The target is a thioesterase domain-containing protein, with the sequence MNGEELHYGVTALPELYKEWSATGMVANIGTRIVEVAYGKLVLEANMTAEAHGFPTSRGPIVHGGAIATIADEALASVAFTHAEEGETTVTADLKVDFLRPAKPGRLVARATLRHRTKRLAFCETTVEQGDGNIVAEARAVIAYVKA
The binder is a 94-residue minibinder, and the first working design has the sequence SAPARLVLAAADDDPDDWETPLGLILHYDHIAAEFLRLFAESPDGGVIRGARSPREAGDRILAGLESGEVSAARMKAFVRDFVPRLRASVEAAQ

Predicted complex (target, then binder):
């Protein structure tokens, strides 16, 4: 309990996100950290019709793959808040329940680490749009591996 | 099923690590539902009385282990006894 806010994974994650935001999937989704703590994480991204949309007869919605991406980022990263120096996290299992369509705009993922063992973290997240509107729920088994 | 095989593999990898199999059991809904049904009849089963979902019940078990309301020793034994039951179910599905 003492030193949890100074734990390696908690202090390192924001700096890693700066690096990860330069290229690749994190850059393409545009994910930012809103809040980070030991076993808790809030991420946000602004989803656009152009980059993340899927056409429907009622207009574009956010593609399920983009929702799954921010969910996976949140799940792996909340597990990372428990990581020691020299470790990284990998997703071993991801389940996403798509509860309602999301419109282009801001999405917020709120993740928690449910249970930690020596080698695994069991994590869960909501993906929200607007004030308390949950568009998806997800959970994952995350493994700690040497970096 | 793939989830059941993960539980069995974790149990086989380190017989003294009951926490990893428990985490996997509670993570997968179909496995959790069977585990919780049996756990409800065990000495510590009162901790999940009135839970509205398998996820809530699982959360109560994890919190109970943290607080001591659920005995770690009894949970270790319960997980150990559940694994052969799960293994038999996987083999019967072949």
């Amino acid at each position: 309990m003492n030193g949890e806010e100074l734990h390696y994974g908690v202090t390192a994650l924001p700096e890693l996100y700066k690096e990860w935001s330069a290229t690749g999937m994190v850059a393409n989704i545009g994910t930012r950290i809103v809040e980070v703590a030991y076993g808790k994480l809030v991420l946000e991204a602004n989803m656009t019709a152009e980059a993340h949309g899927f056409p429907t007869s009622r207009g574009p919605i956010v593609h399920g793959g983009a929702i799954a991406t921010i969910a996976d980022e949140a799940l792996a990263s909340v597990a990372f808040t428990h990581a020691e120096e020299g470790e990284t996290t990998v997703t071993a299992d991801l389940k996403v329940d798509f509860l309602r369509p999301a419109k282009p705009g801001r999405l917020v993922a709120r993740a928690t680490l449910r249970h930690r063992t020596k080698r695994l973290a069991f994590c869960e997240t909501t993906v929200e749009q607007g004030d308390g509107n949950i568009v998806a729920e997800a959970r994952a088994v995350i493994a700690y591996v040497k970096a | 099923s793939a989830p059941a095989r993960l539980v069995l593999a974790a149990a086989d990898d380190d017989p003294d690590d009951w926490e990893t199999p428990l985490g996997l059991i509670l993570h997968y809904d179909h496995i959790a539902a069977e585990f919780l049904r049996l756990f409800a009849e065990s000495p510590d089963g009162g901790v999940i009385r009135g839970a509205r979902s398998p996820r809530e019940a699982g959360d109560r078990i994890l919190a109970g282990l943290e607080s001591g309301e659920v005995s770690a020793a009894r949970m270790k034994a319960f997980v150990r006894d559940f694994v052969p039951r799960l293994r038999a179910s996987v083999e019967a599905a072949q």
Every structure and every outcome described here is a model's prediction, and none has been measured in an experiment.

The first design carries two replacements in helix 2 of the binder: serine in place of Leu24 and proline in place of Leu26. Leu24 packs on the target's Phe122, while Leu26 contributes a backbone hydrogen bond to the target's Arg114. Applied to the working design, the pair is predicted to disfavor binding strongly, and the working design stands. Neither new residue is placed against the target with any confidence. Serine offers little nonpolar surface and proline tends to disrupt helices, so both changes plausibly contribute, but the pair cannot be divided.

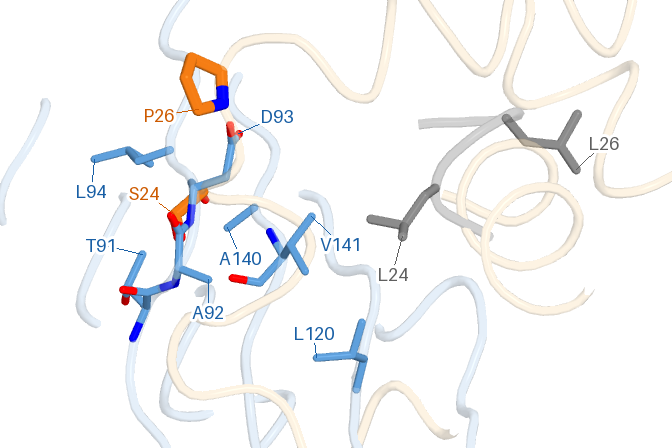
Close-up of serine in place of Leu24 and proline in place of Leu26, laid onto the earlier design's pose, with the old side chains gray, the new ones orange and the target's residues, among them Leu94, Leu120 and Val141, blue. Throughout, dashed lines are the polar contacts of just the one model drawn; a bond that most other predictions lack is treated as absent in the text.

The next design places glutamine at Asp29, in helix 3, and tyrosine at Arg55, in helix 5. Asp29 forms a salt bridge with the target's Arg139. Arg55 pairs with the target's Glu124, packs on Arg139 and makes a backbone hydrogen bond to Arg114, yet its positive charge also lies close to those same two arginines. Upon this double replacement, the complex with the target is predicted to form as readily as before, and the change is not carried forward. Gln29 makes no lasting contact. Tyr55 keeps the backbone bond, packs on Arg114, Glu124 and Arg139, and hydrogen-bonds to Glu124. A gain at position 55 may be offsetting the lost salt bridge at position 29.

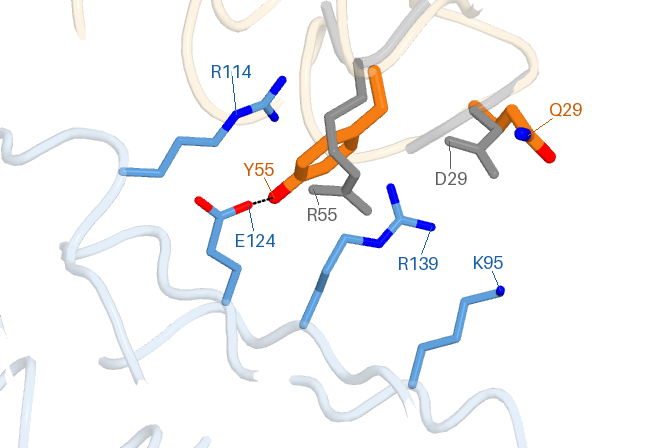
Close-up of tyrosine in place of Arg55 and glutamine in place of Asp29, with the target's Lys95, Arg114, Glu124 and Arg139.

Serine in place of Asp17 and valine in place of Glu19 come together in the following design. Asp17, in a loop, only grazes the target's Arg119, and Glu19, in helix 2, makes a backbone hydrogen bond to His115. The double mutation is predicted to compromise affinity for the target, and the working design is retained. Val19 preserves the backbone bond and Ser17 touches nothing steadily, so the contacts explain little. One possible reason is the removal of two negative charges from a region near a target arginine.

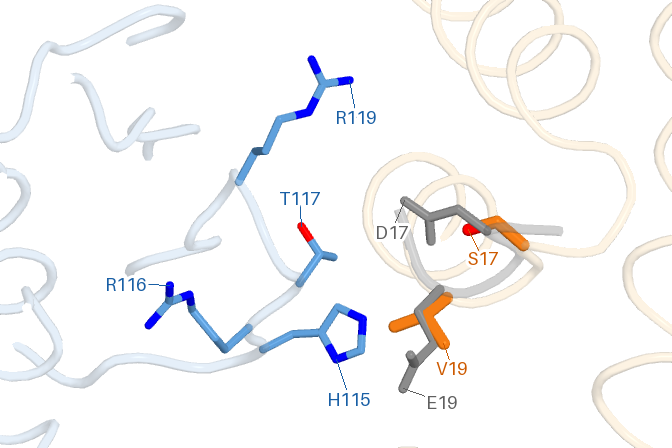
Close-up of valine in place of Glu19 and serine in place of Asp17, with the target's His115, Arg116, Thr117 and Arg119.

Position 19 is then changed alone, with tyrosine in place of Glu19, whose contact is again the backbone hydrogen bond to the target's His115. The takeaway for this replacement is that predicted binding holds steady, so the working design remains unchanged. Tyr19 keeps the backbone bond and adds packing on His115, while the neighboring Thr20 loses its hydrogen bond to the target's Thr117. The gain and the loss may roughly cancel.

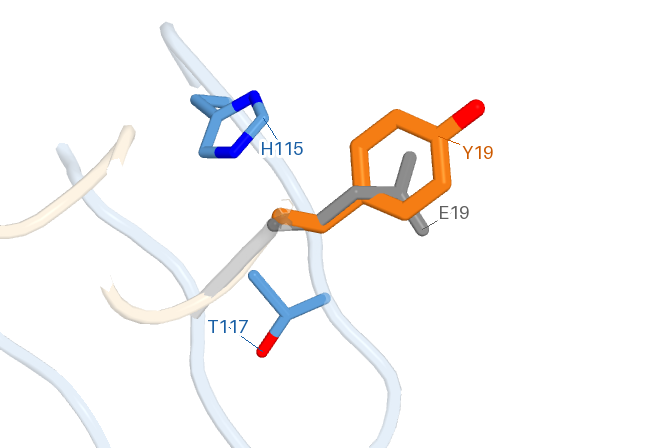
Close-up of tyrosine in place of Glu19, with the target's His115 and Thr117.

Another design returns to positions 29 and 55, with isoleucine in place of Asp29 and tryptophan in place of Arg55. The residues replaced are those that form the salt bridge with the target's Arg139 and the mixed set of contacts with Arg114, Glu124 and Arg139. Applied to the working design, the pair is predicted to be binding-neutral, and it is set aside. Ile29 has no steady contact. Trp55 packs on Arg114, Glu124 and Arg139, hydrogen-bonds to Glu124 and keeps the backbone bond to Arg114, but His27 of the binder loses its backbone hydrogen bond to Arg139. As with the earlier pair, an aromatic residue at position 55 may be compensating for losses elsewhere.

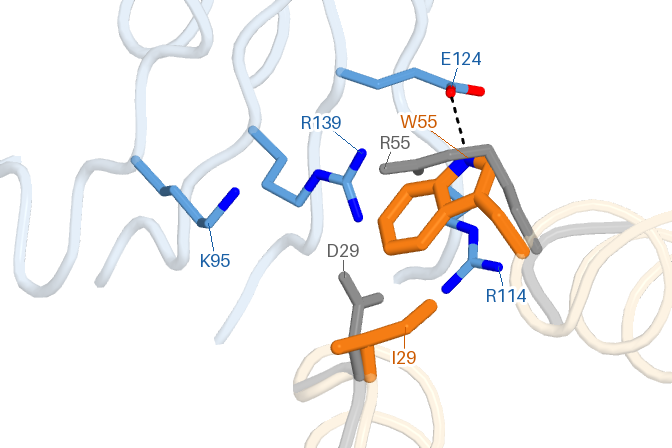
Close-up of tryptophan in place of Arg55 and isoleucine in place of Asp29, with the target's Lys95, Arg114, Glu124 and Arg139.

The next design leaves Asp29 intact and combines glutamate in place of Asp13, in helix 1, with tyrosine in place of Arg55. Asp13 forms a salt bridge with the target's Arg119; Arg55 has the contacts already described. Upon these replacements, the complex is predicted to form more readily, and the design becomes the new working design. Glu13 retains the salt bridge, and Tyr55 packs on Arg114, Glu124 and Arg139 while hydrogen-bonding to Glu124. The likely benefit at position 55 is aromatic contact without a positive charge beside two target arginines, although the share owed to Glu13 is unknown.

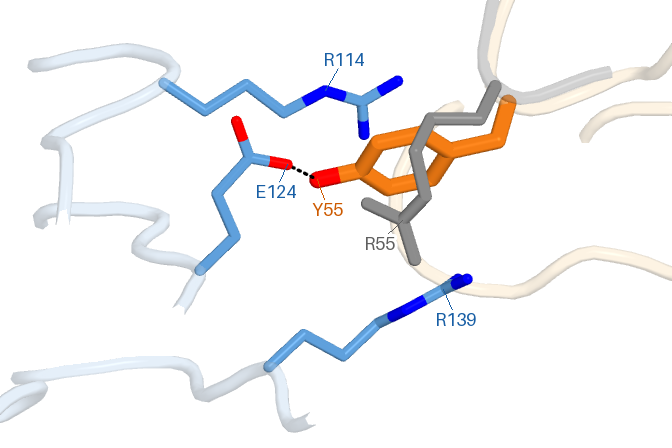
Close-up of tyrosine in place of Arg55, with the target's Arg114, Glu124 and Arg139.

Glutamate in place of Asp59, in helix 5, is a single replacement that conserves charge. Asp59 forms a salt bridge with the target's Arg114 and lies near the like-charged Glu124. The mutation is predicted to compromise affinity for the target severely, and the working design is kept. Glu59 still pairs with Arg114, even packs on it, and remains close to Glu124. The listed contacts therefore do not account for the loss; the longer side chain may simply fit poorly here.

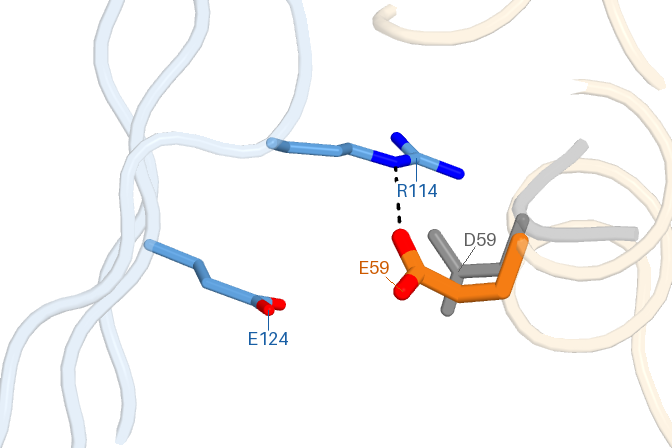
Close-up of glutamate in place of Asp59, with the target's Arg114 and Glu124.

Arginine in place of Leu6, in helix 1, is next combined with glutamate in place of Arg74, in helix 6. Neither original residue has a steady contact with the target. The takeaway for this pair is that predicted binding improves, and the design is carried forward as the working design. Arg6 forms a salt bridge with the target's Asp93, whereas Glu74 remains without contact. Leu24 additionally packs on Leu120 and Val141, and His27 gives up a hydrogen bond to Asp93. The new pairing of opposite charges is a plausible source of the gain, but Glu74 cannot be excluded.

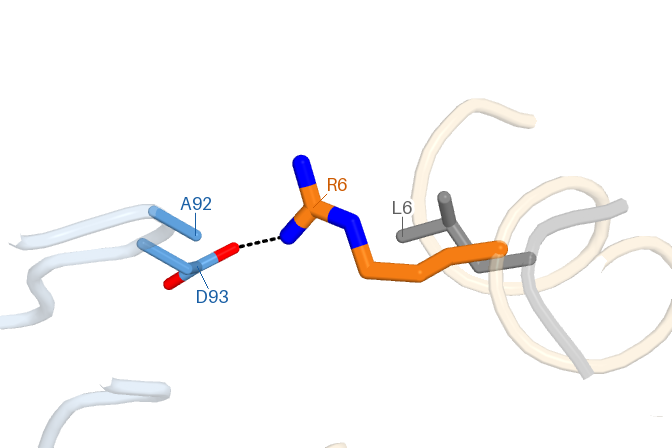
Close-up of arginine in place of Leu6, with the target's Ala92 and Asp93.

The following design tests asparagine in place of Arg6 together with methionine in place of Leu24. Arg6 holds the salt bridge with the target's Asp93, and Leu24 now packs on Leu120, Phe122 and Val141. Applied to the working design, the two replacements are predicted to be binding-neutral, and they are not adopted. Asn6 has no steady contact, Met24 packs on Phe122 alone, and Thr20 loses its packing on Leu120. His27 regains a hydrogen bond to Asp93, which may recover part of what is lost, though the contacts alone would suggest a poorer result.

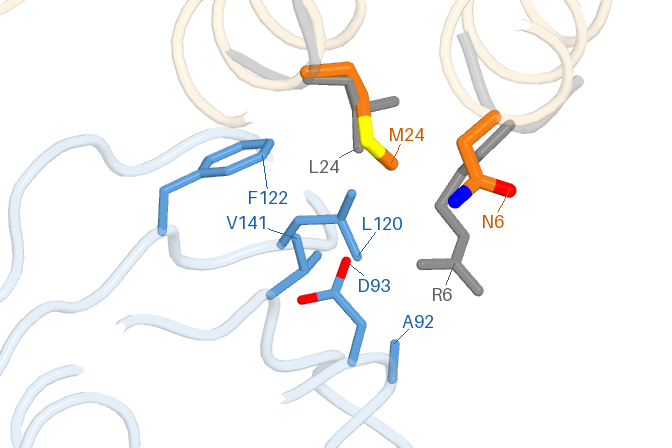
Close-up of methionine in place of Leu24 and asparagine in place of Arg6, with the target's Ala92, Asp93, Leu120, Phe122 and Val141.

Tryptophan in place of Glu13 is paired with glutamate in place of Asp59. Glu13 both packs on and forms a salt bridge with the target's Arg119, and Asp59 pairs with Arg114. Upon this double replacement, the complex is predicted to form far less readily, and the working design stays as it is. Trp13 packs on Arg119 but has no charge to pair with it; Glu59 keeps its salt bridge and packs on Arg114. Since glutamate at position 59 is predicted to be strongly harmful by itself in an earlier background, it may account for much of the loss, leaving the effect of Trp13 unresolved.

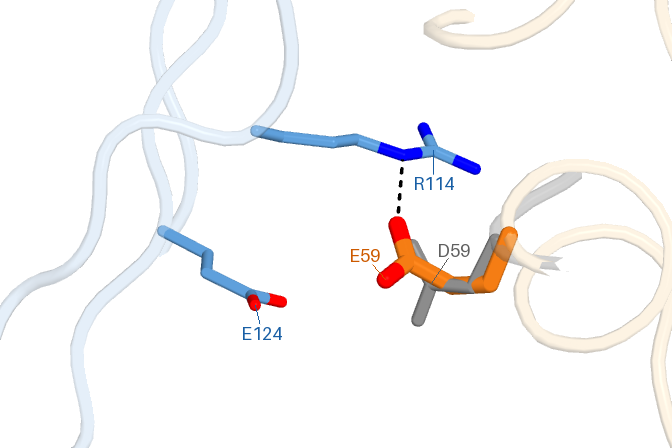
Close-up of glutamate in place of Asp59, in the design that also carries tryptophan in place of Glu13, with the target's Arg114 and Glu124.

In helix 2, lysine now takes the place of Leu24 and valine that of Leu26. Leu24 packs on the target's Leu120, Phe122 and Val141, and Leu26 provides the backbone hydrogen bond to Arg114. The double mutation is predicted to compromise affinity for the target heavily, and it is rejected. Val26 keeps the backbone bond, but Lys24 packs only on Phe122. Thr20 also loses packing on Leu120, while His27 gains a hydrogen bond to Asp93. A charged side chain probably suits this nonpolar patch badly, though valine may share the blame.

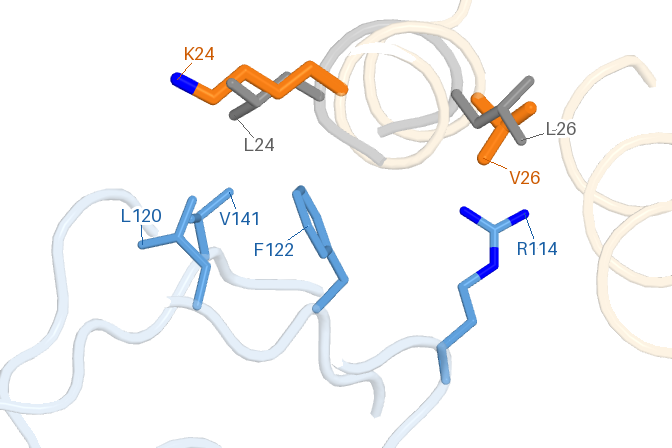
Close-up of lysine in place of Leu24 and valine in place of Leu26, with the target's Arg114, Leu120, Phe122 and Val141.

Two tryptophans enter together in the next design, in place of Asp17 and Tyr55. Asp17 now forms a salt bridge with the target's Arg119, and Tyr55 packs on Arg114, Glu124 and Arg139, with a hydrogen bond to Glu124. The takeaway for this pair is that predicted binding deteriorates sharply, so the working design is unchanged. Trp17 packs on Lys118 instead of pairing with Arg119, Trp55 reproduces the contacts of Tyr55, and Leu24 loses its packing on Leu120. The missing negative charge at position 17 is one likely cause, but the two changes are not separated.

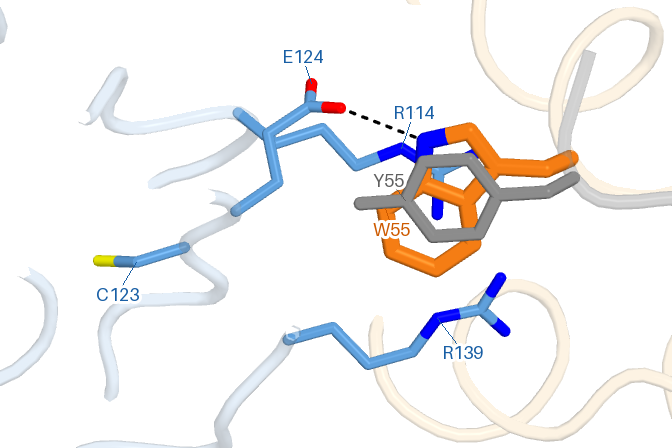
Close-up of tryptophan in place of Tyr55, with the target's Arg114, Cys123, Glu124 and Arg139.

A single replacement follows: tyrosine in place of His27, near the end of helix 2. His27 packs on the target's Phe122, Arg139, Ala140 and Val141 and makes a backbone hydrogen bond to Arg139. Applied to the working design, this replacement is predicted to favor binding, and it is carried forward. Tyr27 keeps all of these contacts, packs on Asp93 as well, and adds side-chain hydrogen bonds to Asp93 and to the backbone of Arg139. Thr20 loses its packing on Thr117. The larger aromatic ring with its hydroxyl group likely serves both the nonpolar and the polar neighbors.

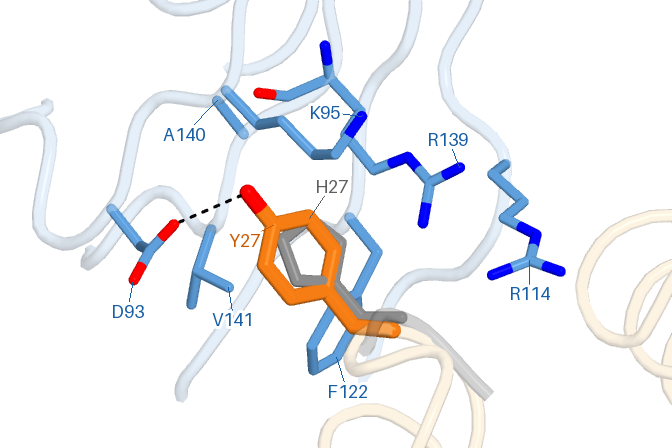
Close-up of tyrosine in place of His27, with target residues including Asp93, Phe122, Arg139, Ala140 and Val141.

Serine in place of Glu19 is then combined with tryptophan in place of Asp59. Glu19 packs on the target's Thr117 and makes its backbone hydrogen bond to His115; Asp59 holds the salt bridge with Arg114. Upon these replacements, the complex is predicted to form much less readily, and neither is kept. Ser19 retains only the backbone bond, and Trp59 packs on Arg114 without a charge to pair with it. Contacts to Arg119 from Ala10, Glu13 and Asp17 also disappear. Loss of the acid at position 59 is a plausible contributor, but the pair leaves its share open.

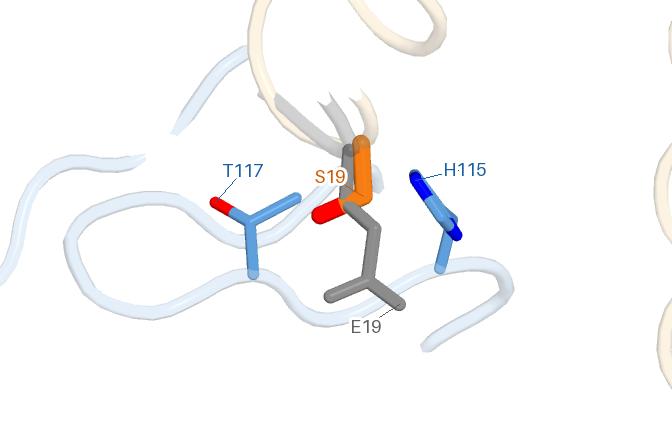
Close-up of serine in place of Glu19, with the target's His115 and Thr117.

The next design has tyrosine in place of Arg6 and tryptophan in place of Leu26. Arg6 forms a salt bridge with the target's Asp93 and a side-chain hydrogen bond to the backbone of Ala92, and Leu26 supplies the backbone bond to Arg114. The double mutation is predicted to compromise affinity for the target severely, and the working design persists. Tyr6 makes no steady contact, and Trp26 lies only at the margin of His115 and Arg139, without the backbone bond. Tyr27 loses its own backbone bond to Arg139. The bulk of tryptophan may disturb this stretch of helix, although the loss of Arg6 could also matter.

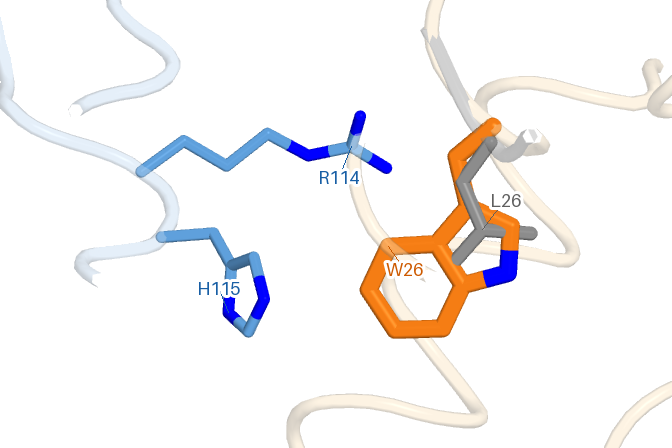
Close-up of tryptophan in place of Leu26, with the target's Arg114 and His115.

Valine in place of Pro21, in helix 2, alters a residue with no steady contact to the target. The takeaway for this replacement is that predicted binding holds steady, and the working design is left as it is. Val21 makes no contact either. Ala10 loses a backbone hydrogen bond to Arg119, evidently without a noticeable predicted cost.

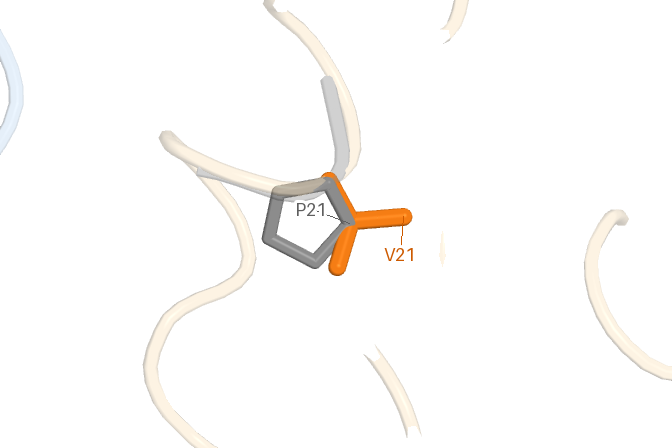
Close-up of valine in place of Pro21, where no target residue is close enough to be drawn.

The best design overall is therefore the one that gains tyrosine at position 27, on top of Arg6, Glu13, Tyr55 and Glu74. It is predicted to bind far better than the starting design, and its sequence is SAPARRVLAAADEDPDDWETPLGLILYYDHIAAEFLRLFAESPDGGVIRGARSPYEAGDRILAGLESGEVSAAEMKAFVRDFVPRLRASVEAAQ

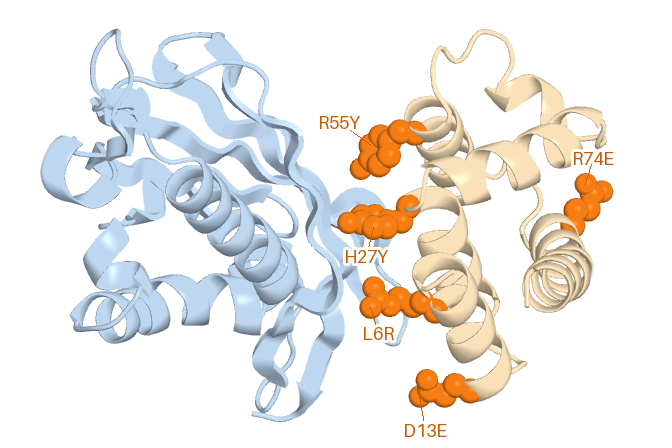
The whole final complex, with the target pale blue, the binder pale orange and the side chains that differ from the start shown as orange spheres.

For this target, the predictions favor a binder that matches a nonpolar patch flanked by charges. Position 24 calls for a nonpolar side chain against Leu120, Phe122 and Val141: serine and lysine both appear in strongly unfavorable pairs, whereas methionine appears in a neutral one. Position 27 favors tyrosine, the clearest gain because it is tested alone. Position 55 suits an aromatic residue, with tyrosine the better supported choice. Leucine is the safest choice at position 26, since proline, valine and tryptophan all occur in strongly unfavorable pairs, though never alone.

Around the target's Arg114, Lys118 and Arg119, acids are favored. Aspartate at position 59 should be kept, as even glutamate alone is predicted to be very costly. Acids at positions 13, 14 and 17 face Lys118 and Arg119, but position 14 is untested and the evidence at the other two comes from paired changes. Arginine at position 6 complements Asp93, yet its value is uncertain, because losing it alongside the methionine change is predicted to be neutral. The salt bridge from Asp29 to Arg139 likewise seems useful but not indispensable. Position 19 acts largely through its backbone and tolerates tyrosine, and position 21 tolerates valine. What the predictions advise against is polar or charged groups in the nonpolar patch, loss of the acid at position 59, and the assumption that preserved contacts guarantee preserved binding.